# Designing a nanobody against an Aeromonas DUF2787 protein

The target was a DUF2787 domain-containing protein from Aeromonas.

Target sequence: MTPSKPLQALFTKIIGSYPDATALTLNFRSPDYSADTGGYRPVEIRLEKRAGSWGMAYVTEFTYLGGELVKDLDFDFNAGLASQLWCGERPLATTMDLYRLWERNFLDYHRMEVYRLKITPE

Starting nanobody, numbered sequentially along the chain: DVQLVESGGGLVQPGGSLRLSCAASGRTFIIDRLGWFRQAPGKEREFIGAIWLLDGSTYYALSEKGRFTISRDNSKNTLYLQMNSLRPEDTAVYYCAALSFLLLGPGSRTYWGQGTLVTVSS

In silico complex, binder last:
Amino acid sequence: MTPSKPLQALFTKIIGSYPDATALTLNFRSPDYSADTGGYRPVEIRLEKRAGSWGMAYVTEFTYLGGELVKDLDFDFNAGLASQLWCGERPLATTMDLYRLWERNFLDYHRMEVYRLKITPE
Amino acid sequence: DVQLVESGGGLVQPGGSLRLSCAASGRTFIIDRLGWFRQAPGKEREFIGAIWLLDGSTYYALSEKGRFTISRDNSKNTLYLQMNSLRPEDTAVYYCAALSFLLLGPGSRTYWGQGTLVTVSS
Repeated sequence: MTPSKPLQALFTKIIGSYPDATALTLNFRSPDYSADTGGYRPVEIRLEKRAGSWGMAYVTEFTYLGGELVKDLDFDFNAGLASQLWCGERPLATTMDLYRLWERNFLDYHRMEVYRLKITPE
Repeated sequence: DVQLVESGGGLVQPGGSLRLSCAASGRTFIIDRLGWFRQAPGKEREFIGAIWLLDGSTYYALSEKGRFTISRDNSKNTLYLQMNSLRPEDTAVYYCAALSFLLLGPGSRTYWGQGTLVTVSS
């Protein structure tokens, strides 16, 4: 799976700020998200540099299950697997429509500035 | 909002069977997954299995494969758990849970019922 051009542009901007990094973990969080009221769910994206080229390692979106924050939607590009809470794992190739739907919503929310972004370089 | 009400719990002898029900009401059109959990005294809540409402596919925790069957009645927004060959270690409070549809974004949350007690005792 290849990120859309808007998502690639976002990654390129972030990567440019960390010229010495070989991996970046991006944490997108809405300050208003809570177990009681819901809201815009947290997203973690990991980027890794391999042979001079950057790619996505995984995308994870979380949900509260009771009082605990757990993985709901997970695209693991390194393993070639995708999963959703209570649905098990599937080959990543079978989830193209789900990924594109997730990506479109995520980019809309990012454009709406609902997230605070924390970047952890390695 | 969504309300979930479990029923069908009670006292049963080892080797017996019970059928639990979970009635969903309110804004049920926002739900994409329904599942069963249980919590035995002094233990953490344990996932049993779930059904994906869009296509009816089911997923079970490996430990419960073969004795428990999840089904639903689409016309009544009712989820069932058929439990066979019950053992004393199946004694627990059984909970129904629902996850809101992925596409709701800021409205995404988890809903829980109050639980129904199952006691398996000789």

All structures and outcomes were computed rather than measured, with each effect judged by comparing predicted interfaces.

1. The first variant made R33A and T110I in the starting design, which served as the template. In CDR1, R33 had formed a salt bridge with target D72, hydrogen-bonded to the backbone of target L85 and rested against target W86 and C87. In CDR3, T110 had hydrogen-bonded to the backbone of target Y64. The pair underperformed in silico and could not be placed reliably on the target. Both substitutions removed bonding groups, so either might have been responsible.

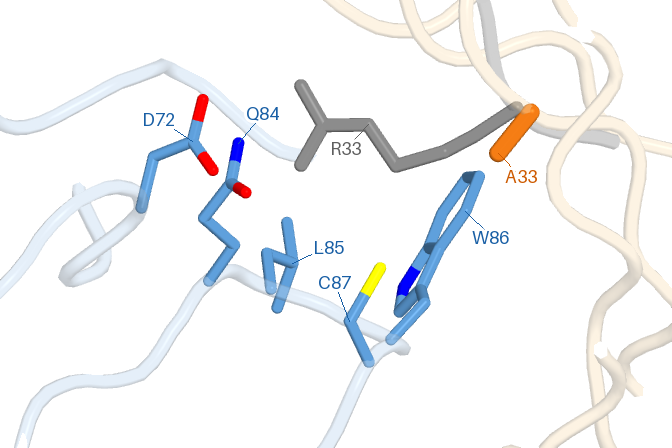
R33A overlaid on the template's pose near target D72, L85 and W86, with the old side chain gray, the new one orange and target residues blue. In every panel, a dashed line is a polar contact in that particular model; only those that persist from model to model count as bonds in the text.

2. L102T and S108E both changed CDR3, where L102 had grazed target R41, Q84 and L98, and S108 had leaned on target R41. Predicted affinity fell. Glutamate might seem a natural partner for that arginine, but no dependable complex emerged to show a pairing or explain the decline.

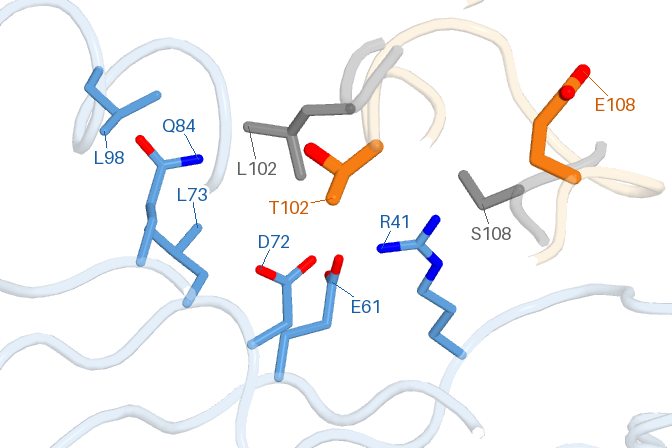
S108E and L102T with target R41, Q84 and L98.

3. Next came W52Y and A98I. The CDR2 tryptophan had lain against target Q84 and C87, while the CDR3 alanine had only brushed target W86. The calculation disfavored this variant and left its position uncertain. A smaller ring may have covered less surface, or the branched isoleucine may have lacked room.

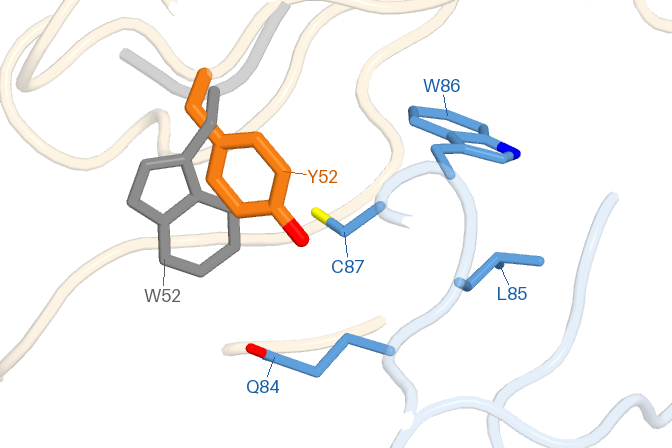
W52Y superimposed on the template's pose, beside target Q84, W86 and C87.

4. A50W was paired with P106Y. In CDR2, A50 had touched target W86; in CDR3, P106 had met target G39 and Y40, sharing a backbone hydrogen bond with the glycine. The result was inferior by the score, with no trustworthy binding geometry. Crowding around target W86 was one possible cause, and loss of proline's restraint on the loop was another.

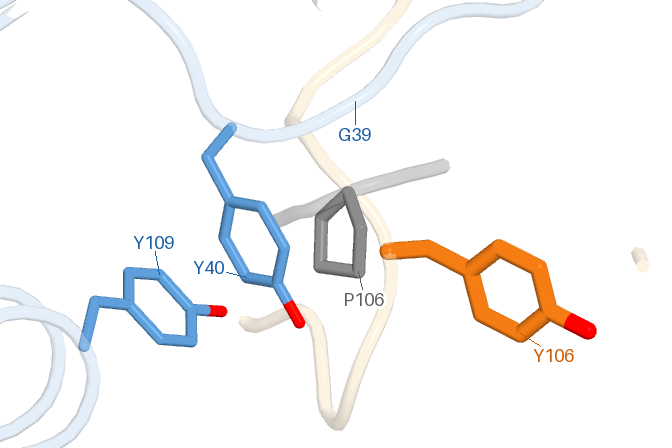
P106Y with target G39, Y40 and Y109.

5. S108D and T110F replaced the binder serine beside target R41 and the threonine bonded to the backbone of target Y64. Together they were predicted to be harmful, and the arrangement of the complex was unresolved. Phenylalanine cannot supply threonine's side-chain hydrogen bond, which may have mattered, although the aspartate could also have contributed.

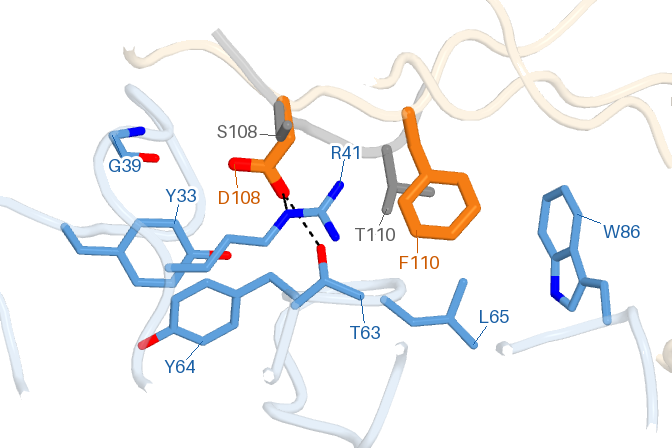
T110F and S108D near target R41, Y64 and L65.

6. L99Y alone altered a CDR3 leucine that had nestled against target L85 and W86. This variant underperformed in silico. It yielded no reliable contacts to inspect, but the loss belonged to a single substitution. Tyrosine's longer, rigid, polar-tipped side chain probably suited this spot less well than the compact, nonpolar leucine.

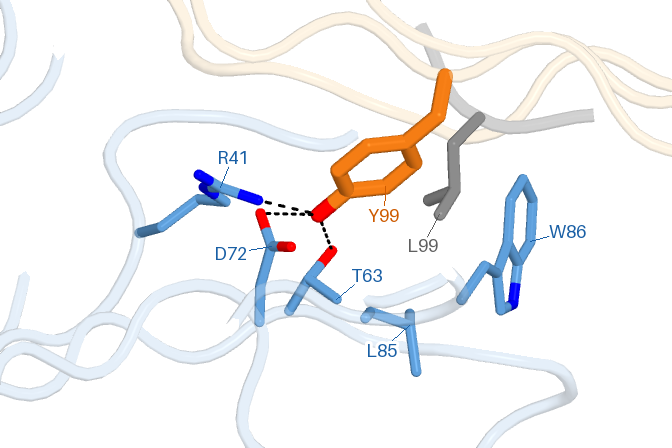
L99Y among target R41, L85 and W86.

7. R33W and S108N exchanged the binder arginine that had engaged target D72, L85, W86 and C87, and the serine next to target R41. Predicted affinity dropped, and no convincing placement was found. Tryptophan offers a broad surface but no positive charge to complement an aspartate, a plausible cost that could not be separated from the effect of S108N.

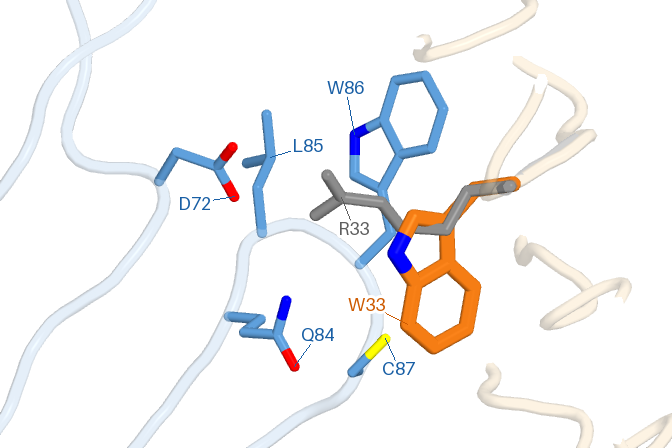
R33W laid onto the template's pose, with target D72, L85 and W86.

8. L54S was combined with T110D. In CDR2, L54 had made no lasting contact with the target, whereas binder T110 had bonded to the backbone of target Y64. The variant outperformed the template in silico by a wide margin and replaced it. D110 now hydrogen-bonded to the backbone of target G66, and binder W112 settled against the same glycine. Binder W52 and S108 gained hydrogen bonds to the backbones of target W86 and G39, respectively, while some packing around target L85 to C87 was lost. A carboxylate is a good acceptor for backbone NH groups, making D110 the likelier contributor, though neither substitution was tested alone.

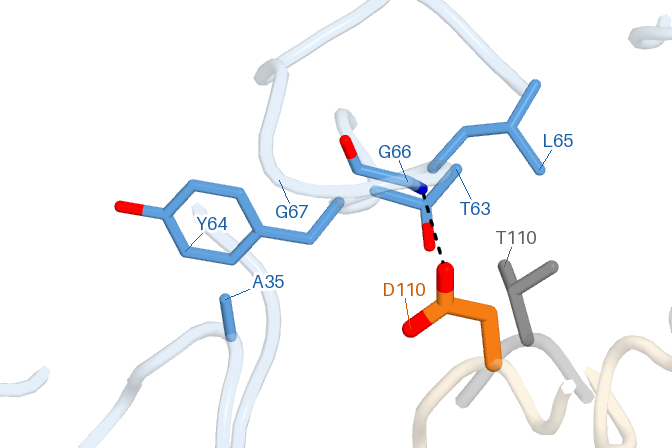
T110D alongside target Y64, L65 and G66.

9. On the template carrying S54 and D110, L99F and L102I changed leucines that had touched target W86 and L73, respectively. The calculation strongly disfavored the pair and gave no credible complex. Both replacements were still hydrophobic, so the trouble probably lay in shape: a wider ring at binder position 99, or branching closer to the backbone at 102.

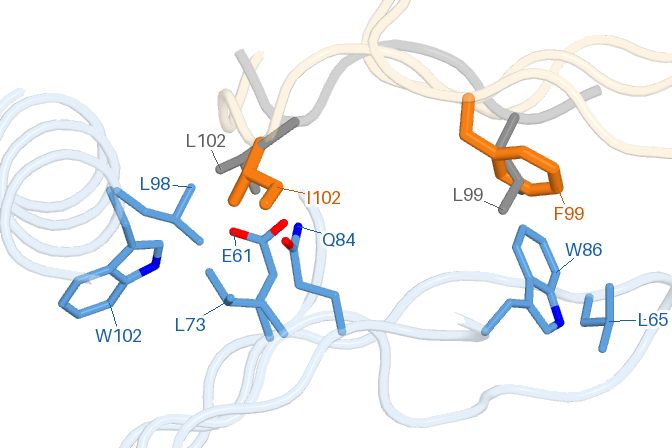
L102I and L99F with target L73, W86 and W102.

10. P106T and S108Q altered binder residues that had rested on target Y40 and R41, respectively, each sharing a backbone hydrogen bond with target G39. By the score, the variant was inferior. The new residues preserved those contacts, but binder W52 lost its hydrogen bond to the backbone of target W86. This suggested that a change in CDR3 could subtly shift the seating of CDR2.

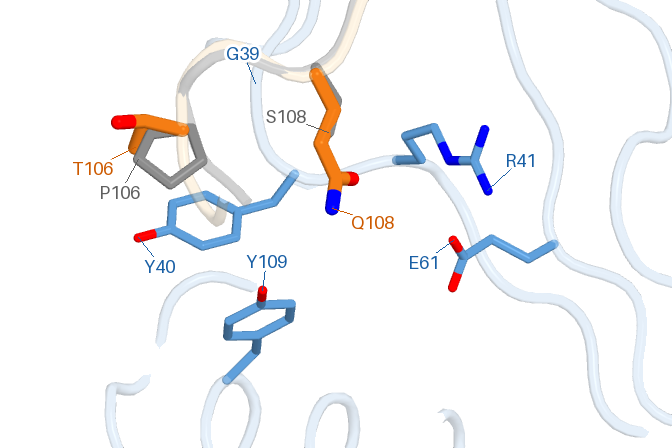
S108Q and P106T beside target G39, Y40 and R41.

11. Y59F came with L103R. The CDR2 tyrosine had packed against target W86 and C87, and the CDR3 leucine against target L101. Predicted affinity declined. F59 kept the ring contacts, but R103 only skimmed target N105; binder L102 also lost touch with target L73, and binder S108 with target R41. Putting a charge beside a hydrophobic patch may have unsettled CDR3, though the missing hydroxyl could have played a part.

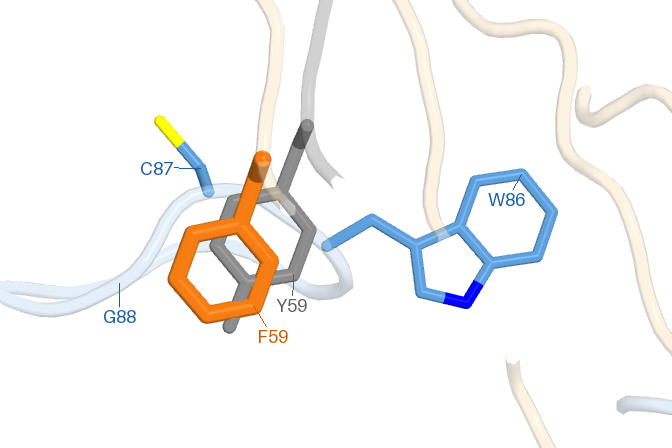
Y59F next to target W86, C87 and G88.

12. R33K and A50I modified two binder residues bordering target W86. R33 had also bonded to target D72 and the L85 backbone, while lying near the like charge of target R41. The combination was predicted to be very harmful, and its orientation on the target was unclear. Lysine keeps the charge but lacks arginine's flat array of hydrogen-bond donors, and isoleucine may have crowded the target tryptophan.

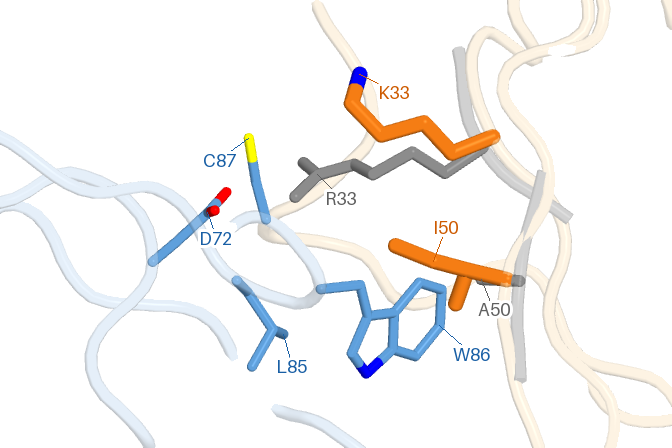
R33K and A50I overlaid on the template's pose near target D72, L85 and W86.

13. L102R and L103F replaced neighboring CDR3 leucines that had contacted target L73 and L101, respectively. Predicted affinity rose, and both substitutions entered the template. R102 kept the contact with target L73, formed salt bridges with target E61 and D72 and hydrogen-bonded to target Q84, despite the nearby positive charge of target R41. F103 spread across the target's helical L101, W102 and N105, with its backbone bonded to target Y109. The backbone of binder S100 also gained a bond to target R41. The larger side chains plausibly filled this region better, but their separate contributions were unknown.

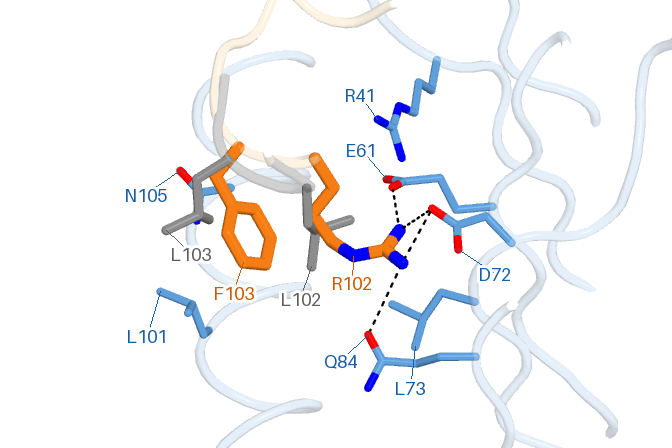
L102R and L103F among target E61, D72, L73, L101 and N105.

14. G35D and L99F both lay near target W86, which the CDR1 glycine had scarcely reached and the CDR3 leucine had pressed against. The variant underperformed badly in silico, with no well-defined binding mode. Phenylalanine at binder position 99 again came under suspicion, although introducing a charged side chain where glycine had none could also have been costly.

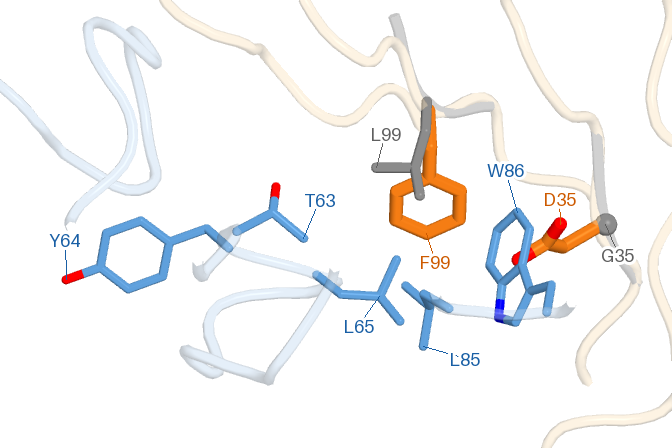
L99F and G35D superimposed on the template's pose, with target L65, L85 and W86.

15. W52L was tried with D110V. Binder W52 had covered target Q84 and C87 and bonded to the W86 backbone; binder D110 had touched target L65 and bonded to the G66 backbone. Predicted affinity fell sharply. L52 made no persistent contact, and V110 retained only the packing on target L65. Despite some new packing elsewhere, binder R102 lost its bond to target Q84, and binder F103 slipped off target L101 and W102. Valine's inability to accept a side-chain hydrogen bond was a plausible cause, but this pair alone could not establish it.

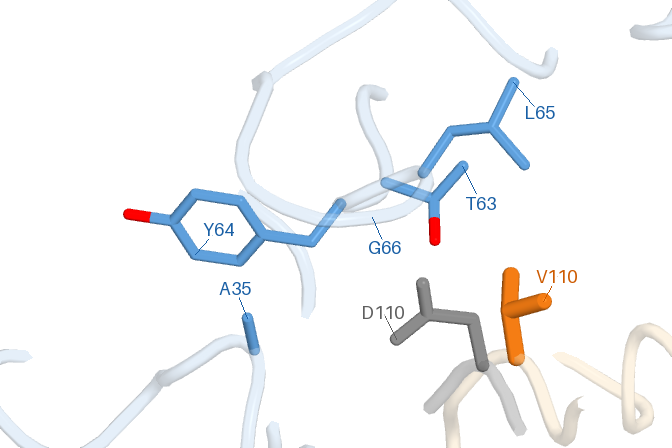
D110V near target Y64, L65 and G66.

16. R102F exchanged the binder arginine that had paired with target E61 and D72, bonded to target Q84 and touched target L73, all close to target R41. The calculation favored the substitution, and it was carried forward. F102 packed against target L73, L101 and W102. The gain came even though the salt bridges vanished, binder S100 lost its bond to target R41, and binder F103 withdrew from target W102 and N105. Burying a ring among hydrophobic residues, perhaps with relief from charge repulsion, apparently outweighed those losses.

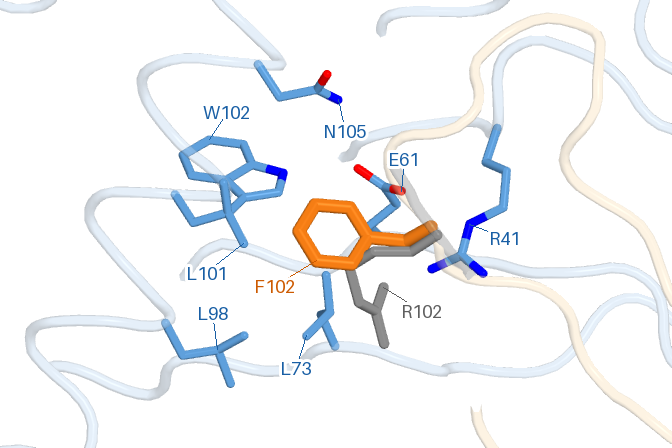
R102F with target R41, E61, L73, L101 and W102.

17. Y59F and L99N changed two binder residues that had flanked target W86, with the tyrosine also reaching target C87. The variant was far inferior by the score. Both replacements kept those contacts, and N99 added a hydrogen bond to target R41, while binder D110 lost its packing on target L65. These modest changes did not explain so large a drop, although burying a polar amide in place of leucine may have carried a penalty.

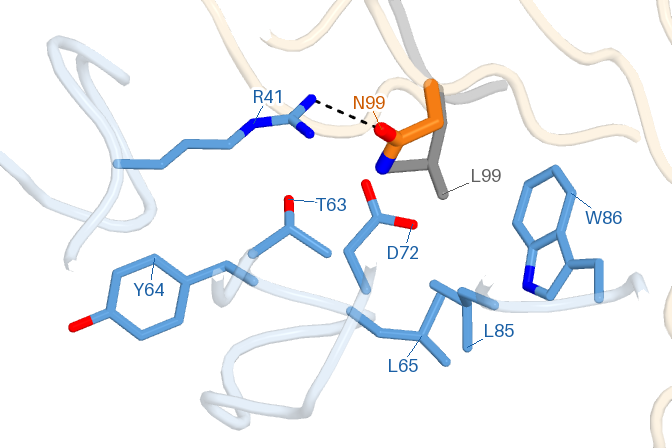
L99N among target R41, L65 and W86.

18. L34M accompanied W52L. In CDR1, L34 had made only glancing contact with target W86, while binder W52 had bonded to that residue's backbone and lain against target Q84 and C87. The pair was predicted to be harmless but offered no clear gain, so the template was retained. M34 remained at the fringe of target W86, and L52 again had no stable contact. Unless methionine compensated, binder W52 seemed dispensable, pointing toward D110V as the main liability in variant 15.

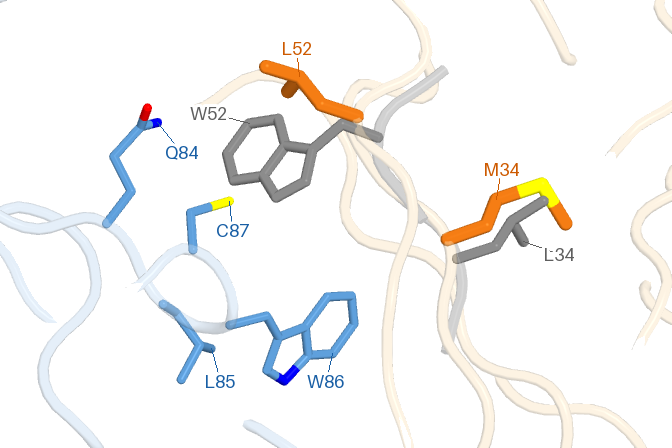
W52L and L34M beside target Q84, W86 and C87.

The best design overall was variant 16, which carried L54S, L102F, L103F and T110D. It far outperformed the starting nanobody in silico, and its interface was predicted with confidence.

Final sequence: DVQLVESGGGLVQPGGSLRLSCAASGRTFIIDRLGWFRQAPGKEREFIGAIWLSDGSTYYALSEKGRFTISRDNSKNTLYLQMNSLRPEDTAVYYCAALSFFFLGPGSRDYWGQGTLVTVSS

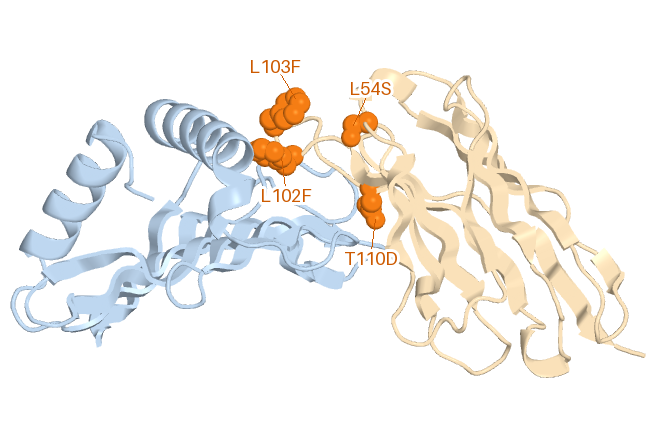
The whole final complex, with the target pale blue, the binder pale orange and side chains that differ from the start shown as orange spheres.

For this target, the predictions favored a close-fitting enclosure around its exposed W86, built from binder R33, F37, F47, A50, W52, Y59 and L99. Within that group, the clearest preference was for leucine at 99, where every aromatic or polar replacement appeared in a poorer variant. Arginine at 33, paired with target D72, and a small residue at 50 also looked worth keeping, though that evidence came from double substitutions. Tryptophan at 52 appeared more negotiable.

Further along CDR3, the predictions favored phenylalanine at 102 against target L73, L101 and W102, even over a salt-bridging arginine. The best design also used a hydrophobic ring at 103 against target L101, proline at 106 and serine at 108 along target G39 to R41, and aspartate at 110 to accept a hydrogen bond from the target's G66 backbone. With the same caution about paired substitutions, the calculations argued against bulk at binder positions 50 and 98, charge at 35 and 103, replacement of P106 or S108, and nonpolar side chains at 110.